The target is a DUF3846 domain-containing protein from Amycolatopsis.

Target sequence: MTDLQALVVTPDGEIEEKYLPASTMDFLDALHATINCDTAEAVRLGPDGRRATMWVDVDARLPMANDYATALVFAFNGDVHQRYYGTAVFLGAPDRAGDDTSLPDEAAIFLRHVMFRIKRGNLSVRNFREGDF

Starting binder: MKKKKSKITAFEFELTNKKGEVLLIVEAVRYGGDKTLIIKYNPEVEDEEDIEDIDFFIDFLISFMGKKGWDIIIKEL

Co-folded model of the target and the binder:
Amino acid sequence: MTDLQALVVTPDGEIEEKYLPASTMDFLDALHATINCDTAEAVRLGPDGRRATMWVDVDARLPMANDYATALVFAFNGDVHQRYYGTAVFLGAPDRAGDDTSLPDEAAIFLRHVMFRIKRGNLSVRNFREGDF
Amino acid sequence: MKKKKSKITAFEFELTNKKGEVLLIVEAVRYGGDKTLIIKYNPEVEDEEDIEDIDFFIDFLISFMGKKGWDIIIKEL
Repeated sequence: MTDLQALVVTPDGEIEEKYLPASTMDFLDALHATINCDTAEAVRLGPDGRRATMWVDVDARLPMANDYATALVFAFNGDVHQRYYGTAVFLGAPDRAGDDTSLPDEAAIFLRHVMFRIKRGNLSVRNFREGDF
Repeated sequence: MKKKKSKITAFEFELTNKKGEVLLIVEAVRYGGDKTLIIKYNPEVEDEEDIEDIDFFIDFLISFMGKKGWDIIIKEL
């Protein structure tokens, strides 16, 4: 059974390469432990959601906003509709059978390039405003 | 029954260098179905690598976000 290659982006902008089990039950356990959450949500990235998948805590609970994850969703998708919190785990898009896949090299290179430019300094997301319009 | 929380209508990305100087502020605003991206760069930045980062992000935002339906305004801080 082949492990899935992921990139983990923490709220302080650290990037870690991590290998997660490919079996469904072991994958979810490892994913939740990596994020430190009870339930994760999948955010589809890139054209038609086929370039990558970001996994984050669905509850958006404090303690820490992940402005790097928020910026990365904006960079991948050309838009972002919420602030993300906690550790983010980047994997590939599901295959045709719906199975999780490793983060493709091209998506990893893009992610690292954006992060490299951001991390020469510091990034913050500010002035979030919400409306009922 | 409680209303669902509405979508975010405006936000800003602020990029600073290690000295704490603001390099770039990118404000995204949604109104009536229109999307506007206001890119505000710091004209006082003199460090060549910081200038290259500003140029990289402006070029990326124009070429990519314009294709995603954002109206783009560029101005000085």

All structures here are computer models, and every effect on binding is predicted from them rather than measured.

The first design changes binder Phe56 to Gln, and the complex is predicted to be far looser than with the starting binder, which remains the incumbent. Phe56 sits on the binder's helix, against target His113 and Arg117. With Gln, no reliable bound arrangement emerges, suggesting that a polar amide cannot replace the ring.

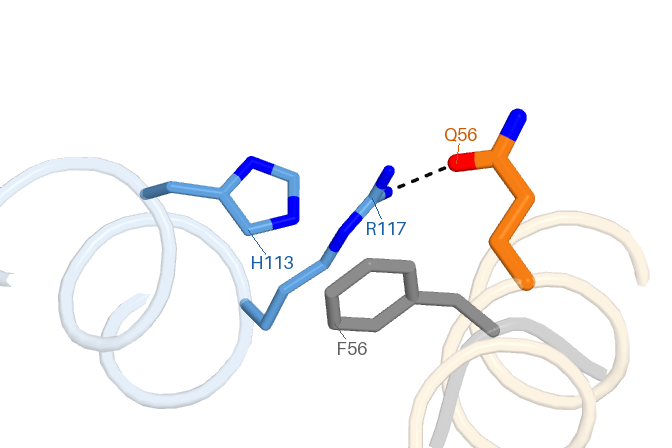
Phe56 to Gln beside target His113 and Arg117, with the old side chain gray, the new one orange and target residues blue. Only one of the repeated predictions is pictured each time, with dashes for its possible hydrogen bonds; a bond that most other predictions lack is treated as absent in the text.

With binder Lys68 to Tyr, predicted affinity is about flat. This helix position touches target Gly78, and Tyr reaches Asn77 too, but hydrogen bonds to target Asn122 and Arg120 disappear elsewhere. Gains and losses may cancel, and the incumbent stays.

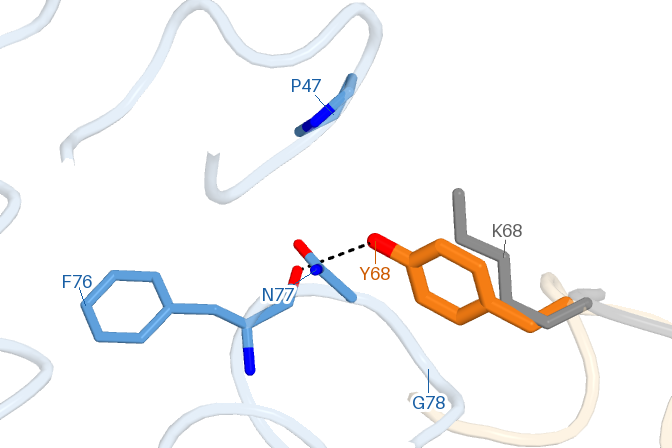
Lys68 to Tyr near target Phe76, Asn77 and Gly78.

Arg30 to Trp, on the binder's second strand, is expected to impair binding severely. Arg forms a salt bridge with target Asp79 and a hydrogen bond to the backbone of Val80. Bulky, neutral Trp cannot supply that charge pairing, which may be why the model finds no convincing fit.

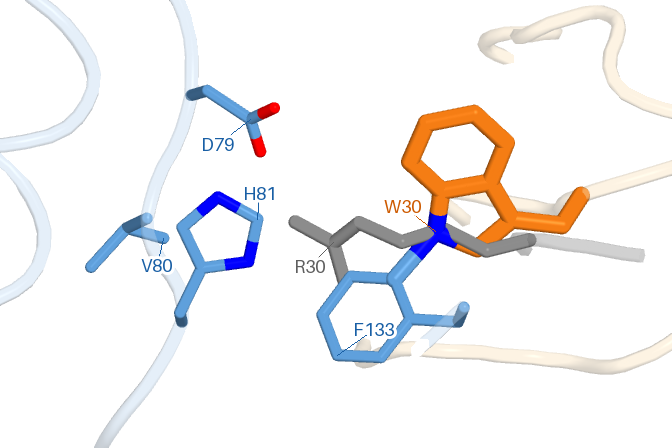
Arg30 to Trp near target Asp79, Val80 and His81.

The Phe56 to Met variant of the binder is predicted to lose a great deal of affinity. Met still touches target Arg117 but gives up His113. Hydrophobicity alone seems insufficient here, perhaps because a flat ring covers both side chains better.

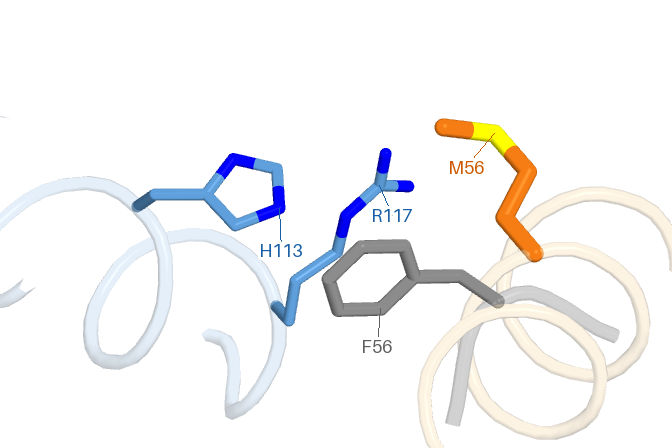
Phe56 to Met beside target His113 and Arg117.

Compared with the incumbent, binder Phe60 to Val is predicted to bind worse. Phe reaches from the helix to target Ala75 and Phe110, whereas Val, apparently too short, makes no lasting contact.

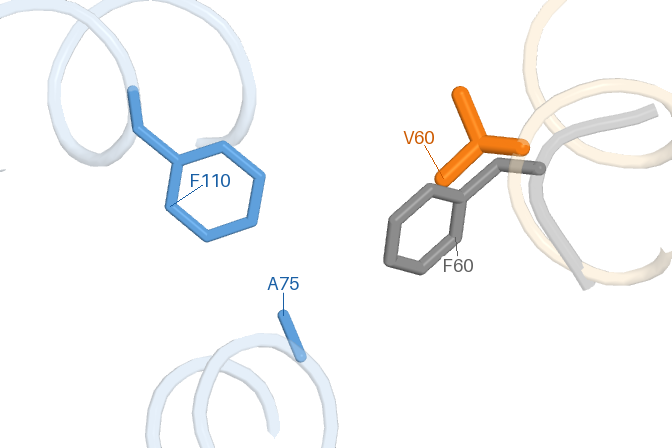
Phe60 to Val near target Ala75 and Phe110.

The modelled complex is looser when the binder carries Phe57 to Met. This helix ring rests against target Arg117, while Met only grazes Arg117 and Ile118. A flexible chain presumably offers a poorer packing surface.

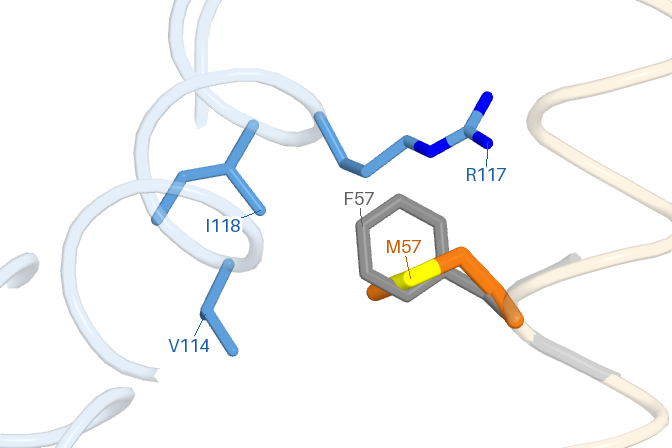
Phe57 to Met near target Val114, Arg117 and Ile118.

The next design combines binder Ile8 to Val, Phe13 to Trp, Glu14 to Leu and Met65 to Ile, and predicted affinity drops sharply. In the loop before the first strand, Val8 trades target His81, Gln82 and Phe128 for Arg129. On that strand, Trp13 loses target Thr70 and Leu14 loses the salt bridge to target Arg126. On the helix, Ile65 exchanges target Gly78 for Ala75. Backbone hydrogen bonds to target Arg129 and Gly131 also vanish, but no single substitution can be blamed.

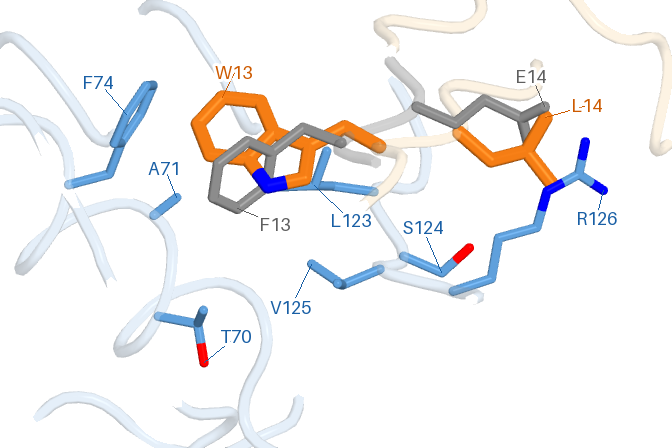
Phe13 to Trp and Glu14 to Leu near target Thr70, Phe74, Ser124 and Arg126.

Binder Met65 to Phe is expected to weaken binding greatly. Met lies against target Phe74 and Gly78, and the variant cannot be placed with confidence. The space may suit a slender side chain better than a rigid ring.

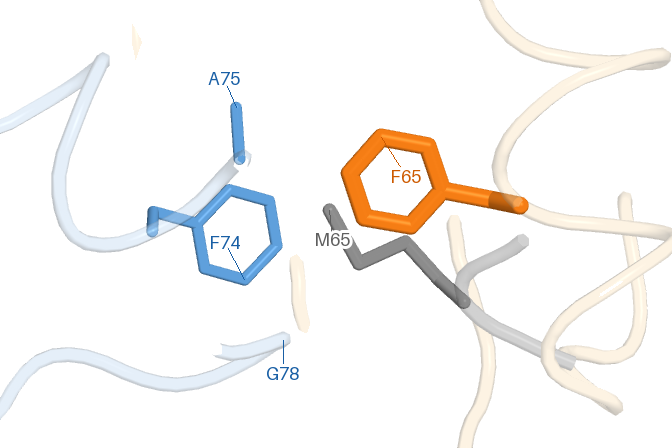
Met65 to Phe beside target Phe74, Ala75 and Gly78.

A binder with Lys3 to Phe, Ile8 to Glu, Asn17 to Glu and Phe56 to Val is predicted to lose much of its affinity. In the incumbent's loops, Lys3 makes no stable contact, Ile8 meets target His81, Gln82 and Phe128, and Asn17 brushes target Gly121. The variant has no dependable docking. Removing the Phe56 ring is a plausible cause, though it is not isolated here.

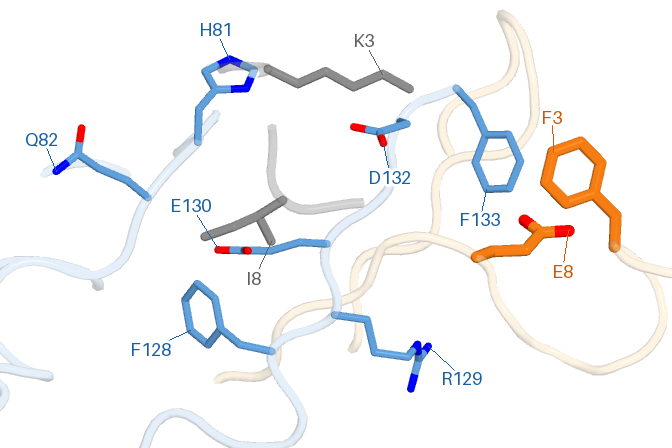
Ile8 to Glu and Lys3 to Phe, laid onto the earlier design's pose, with target His81, Gln82 and Phe128.

Against the incumbent, binder Ile8 to Ser comes out worse in predicted binding. Small, polar Ser abandons Ile's packing and only skims target residues 129 to 132. Neighboring backbone bonds to target Arg129 and Gly131 go too, so Ile may anchor this end of the strand.

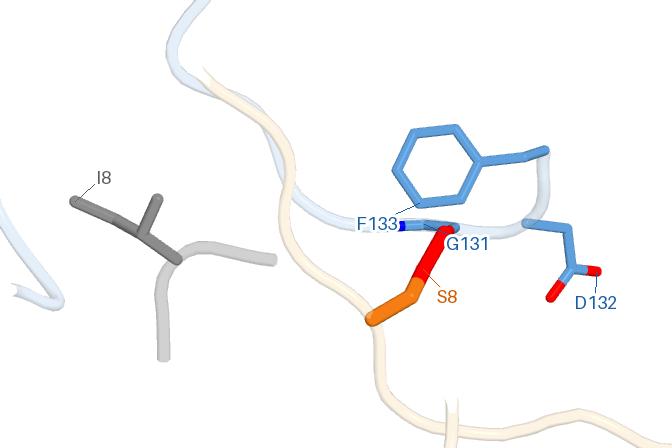
Ile8 to Ser, with the old binder laid onto the new pose, near target Gly131, Asp132 and Phe133.

With Glu27 to Asp on the binder's second strand, the complex is expected to be looser. Neither residue holds a steady contact with the target, so the contacts do not explain this result.

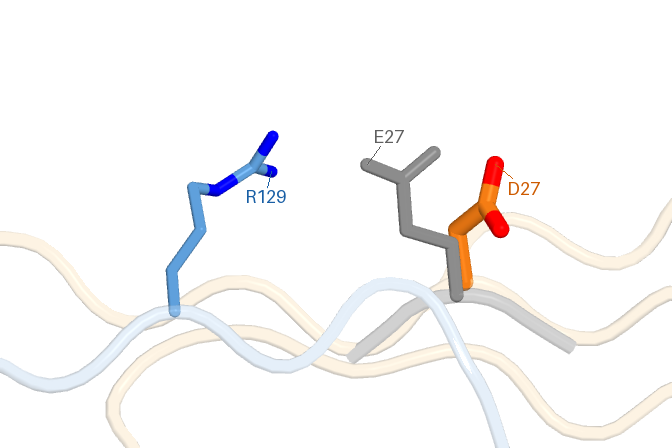
Glu27 to Asp with target Arg129.

Binder Glu14 to Pro sends predicted affinity steeply down. Glu14 pairs its backbone with target Ser124 and forms a salt bridge with Arg126. Proline lacks the backbone NH used in strand pairing, a likely reason that no trustworthy complex emerges.

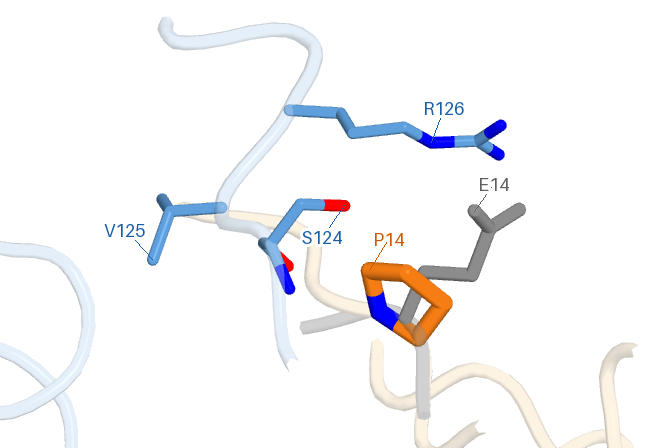
Glu14 to Pro, laid onto the earlier design's pose, beside target Ser124, Val125 and Arg126.

Binder Glu14 to Thr is predicted to improve binding, and this design becomes the incumbent. Thr keeps the backbone bond to target Ser124 while giving up the contacts with Arg126. Further along, binder Ile8 and Ala10 gain backbone bonds to target Glu130 and Phe128, although the bond to Gly131 and some Ile8 packing are lost. Thr branches close to the backbone and favors strands, which may matter more here than charge.

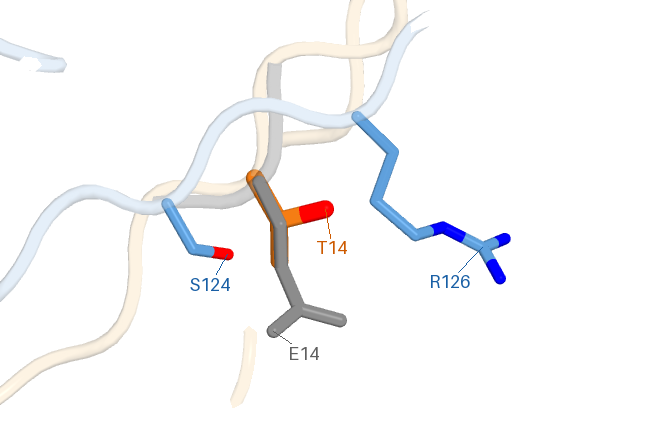
Glu14 to Thr beside target Ser124 and Arg126.

The Glu12 to Thr variant of this new binder is predicted to gain affinity, and both threonines carry forward. Position 12, on the same strand, keeps its backbone bond with target Arg126 and loses its salt bridge to that residue. No new contact explains the gain, though strand preference could again be responsible.

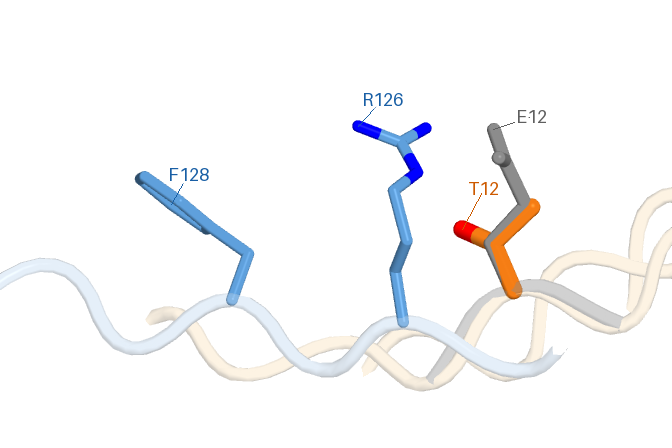
Glu12 to Thr beside target Arg126 and Phe128.

Relative to the incumbent, a binder with Lys3 to Arg, Lys18 to Val, Glu49 to Phe and Lys68 to Met is predicted to bind far worse. Beforehand, Lys3 has no steady partner, loop residue Lys18 touches target Arg120 and Gly121, helix residue Glu49 pairs with target Arg120, and Lys68 meets target Gly78. Afterward, the binder's placement is uncertain. Disruption around Arg120 may contribute, but the substitutions cannot be separated.

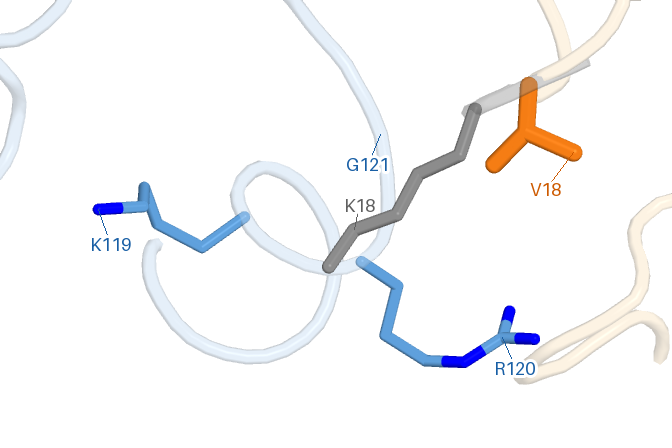
Lys18 to Val, laid onto the earlier design's pose, near target Lys119, Arg120 and Gly121.

The complex with binder Phe56 to Glu is expected to be far looser. Glu might seem a natural partner for target Arg117, yet no credible binding arrangement appears. As with Gln and Met, the missing ingredient seems to be a ring against target His113 and Arg117.

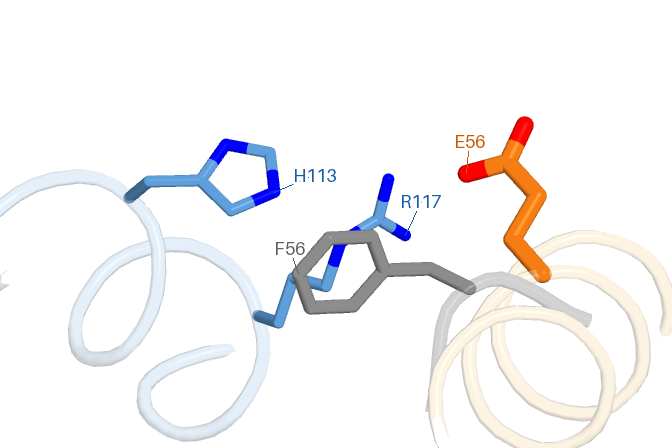
Phe56 to Glu beside target His113 and Arg117.

With binder Phe11 to Leu, Glu27 to Asp, Asp53 to Asn and Phe64 to Lys together, predicted affinity rises, and all four pass into the incumbent. On the first strand, Leu11 retains target Val80, Gln82 and Asn127 but releases Thr70 and His81. On the helix, Asn53 replaces salt bridges to target Arg117 and Arg120 with a hydrogen bond to the Arg117 backbone. Binder Lys64 similarly trades packing against target Phe76 and Asn77 for a bond to the Phe76 backbone.

These polar groups may suit exposed target backbone, but the credit belongs to the set. Binder Asp27 still makes no lasting contact and is predicted to be unfavorable alone, so it may just be a passenger.

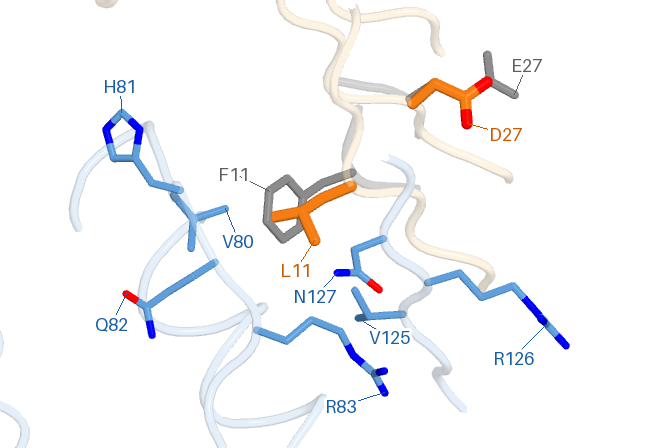
Phe11 to Leu and Glu27 to Asp, with target Val80, His81, Gln82 and Asn127.

Binder Met65 to Tyr is predicted to impair binding badly. Tyr keeps Met's contacts with target Phe74 and Gly78 and adds hydrogen bonds to the backbone of Phe74 and Ala75. However, binder Glu52 loses its salt bridges to target Arg117 and Arg120, and binder Lys64 ends up near the like-charged target Arg51. As with Phe, the ring may be too bulky for the helix to sit comfortably.

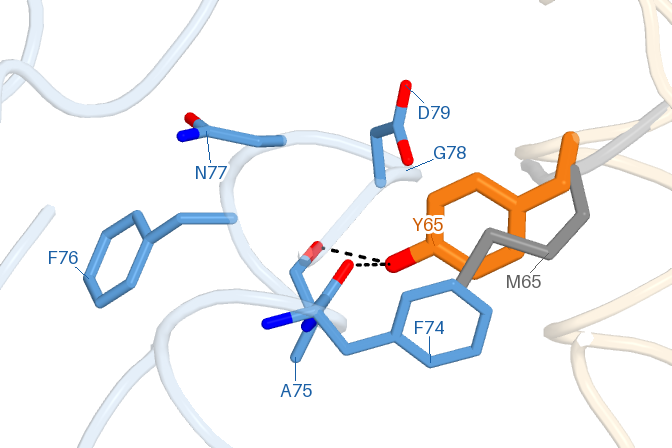
Met65 to Tyr near target Phe74, Ala75 and Gly78.

The best design overall carries Phe11 to Leu, Glu12 to Thr, Glu14 to Thr, Glu27 to Asp, Asp53 to Asn and Phe64 to Lys. It is predicted to bind far better than the starting binder, with a confidently modelled interface.

Final binder: MKKKKSKITALTFTLTNKKGEVLLIVDAVRYGGDKTLIIKYNPEVEDEEDIENIDFFIDFLISKMGKKGWDIIIKEL

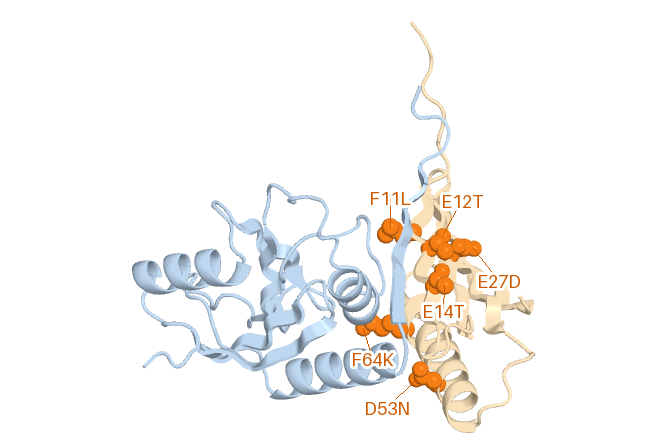
The final complex, with the target pale blue, the binder pale orange and side chains that differ from the start as orange spheres.

For this target, the predictions favor a binder whose first strand and preceding loop pair, backbone to backbone, with the target stretch from Asn122 to Glu130. Thr is preferred to Glu at binder positions 12 and 14, even at the cost of salt bridges. Hydrophobic side chains accompany that pairing: Ile at 8, Leu or Phe at 11, and Phe at 13.

On the binder's helix, the predictions favor Phe at 56, 57 and 60, facing target Phe110, His113 and Arg117, and slender Met at 65 against target Phe74 and Gly78. The best design also keeps binder Arg30 opposite target Asp79, and binder Glu49 and Glu52 opposite target Arg120. Its polar residues at 53 and 64 have support only as part of a combination. The changes to avoid in the binder are removing any of those three helix rings, putting an aromatic at 65 or Trp at 30, shrinking Ile8 to Ser, and interrupting the pairing strand with proline.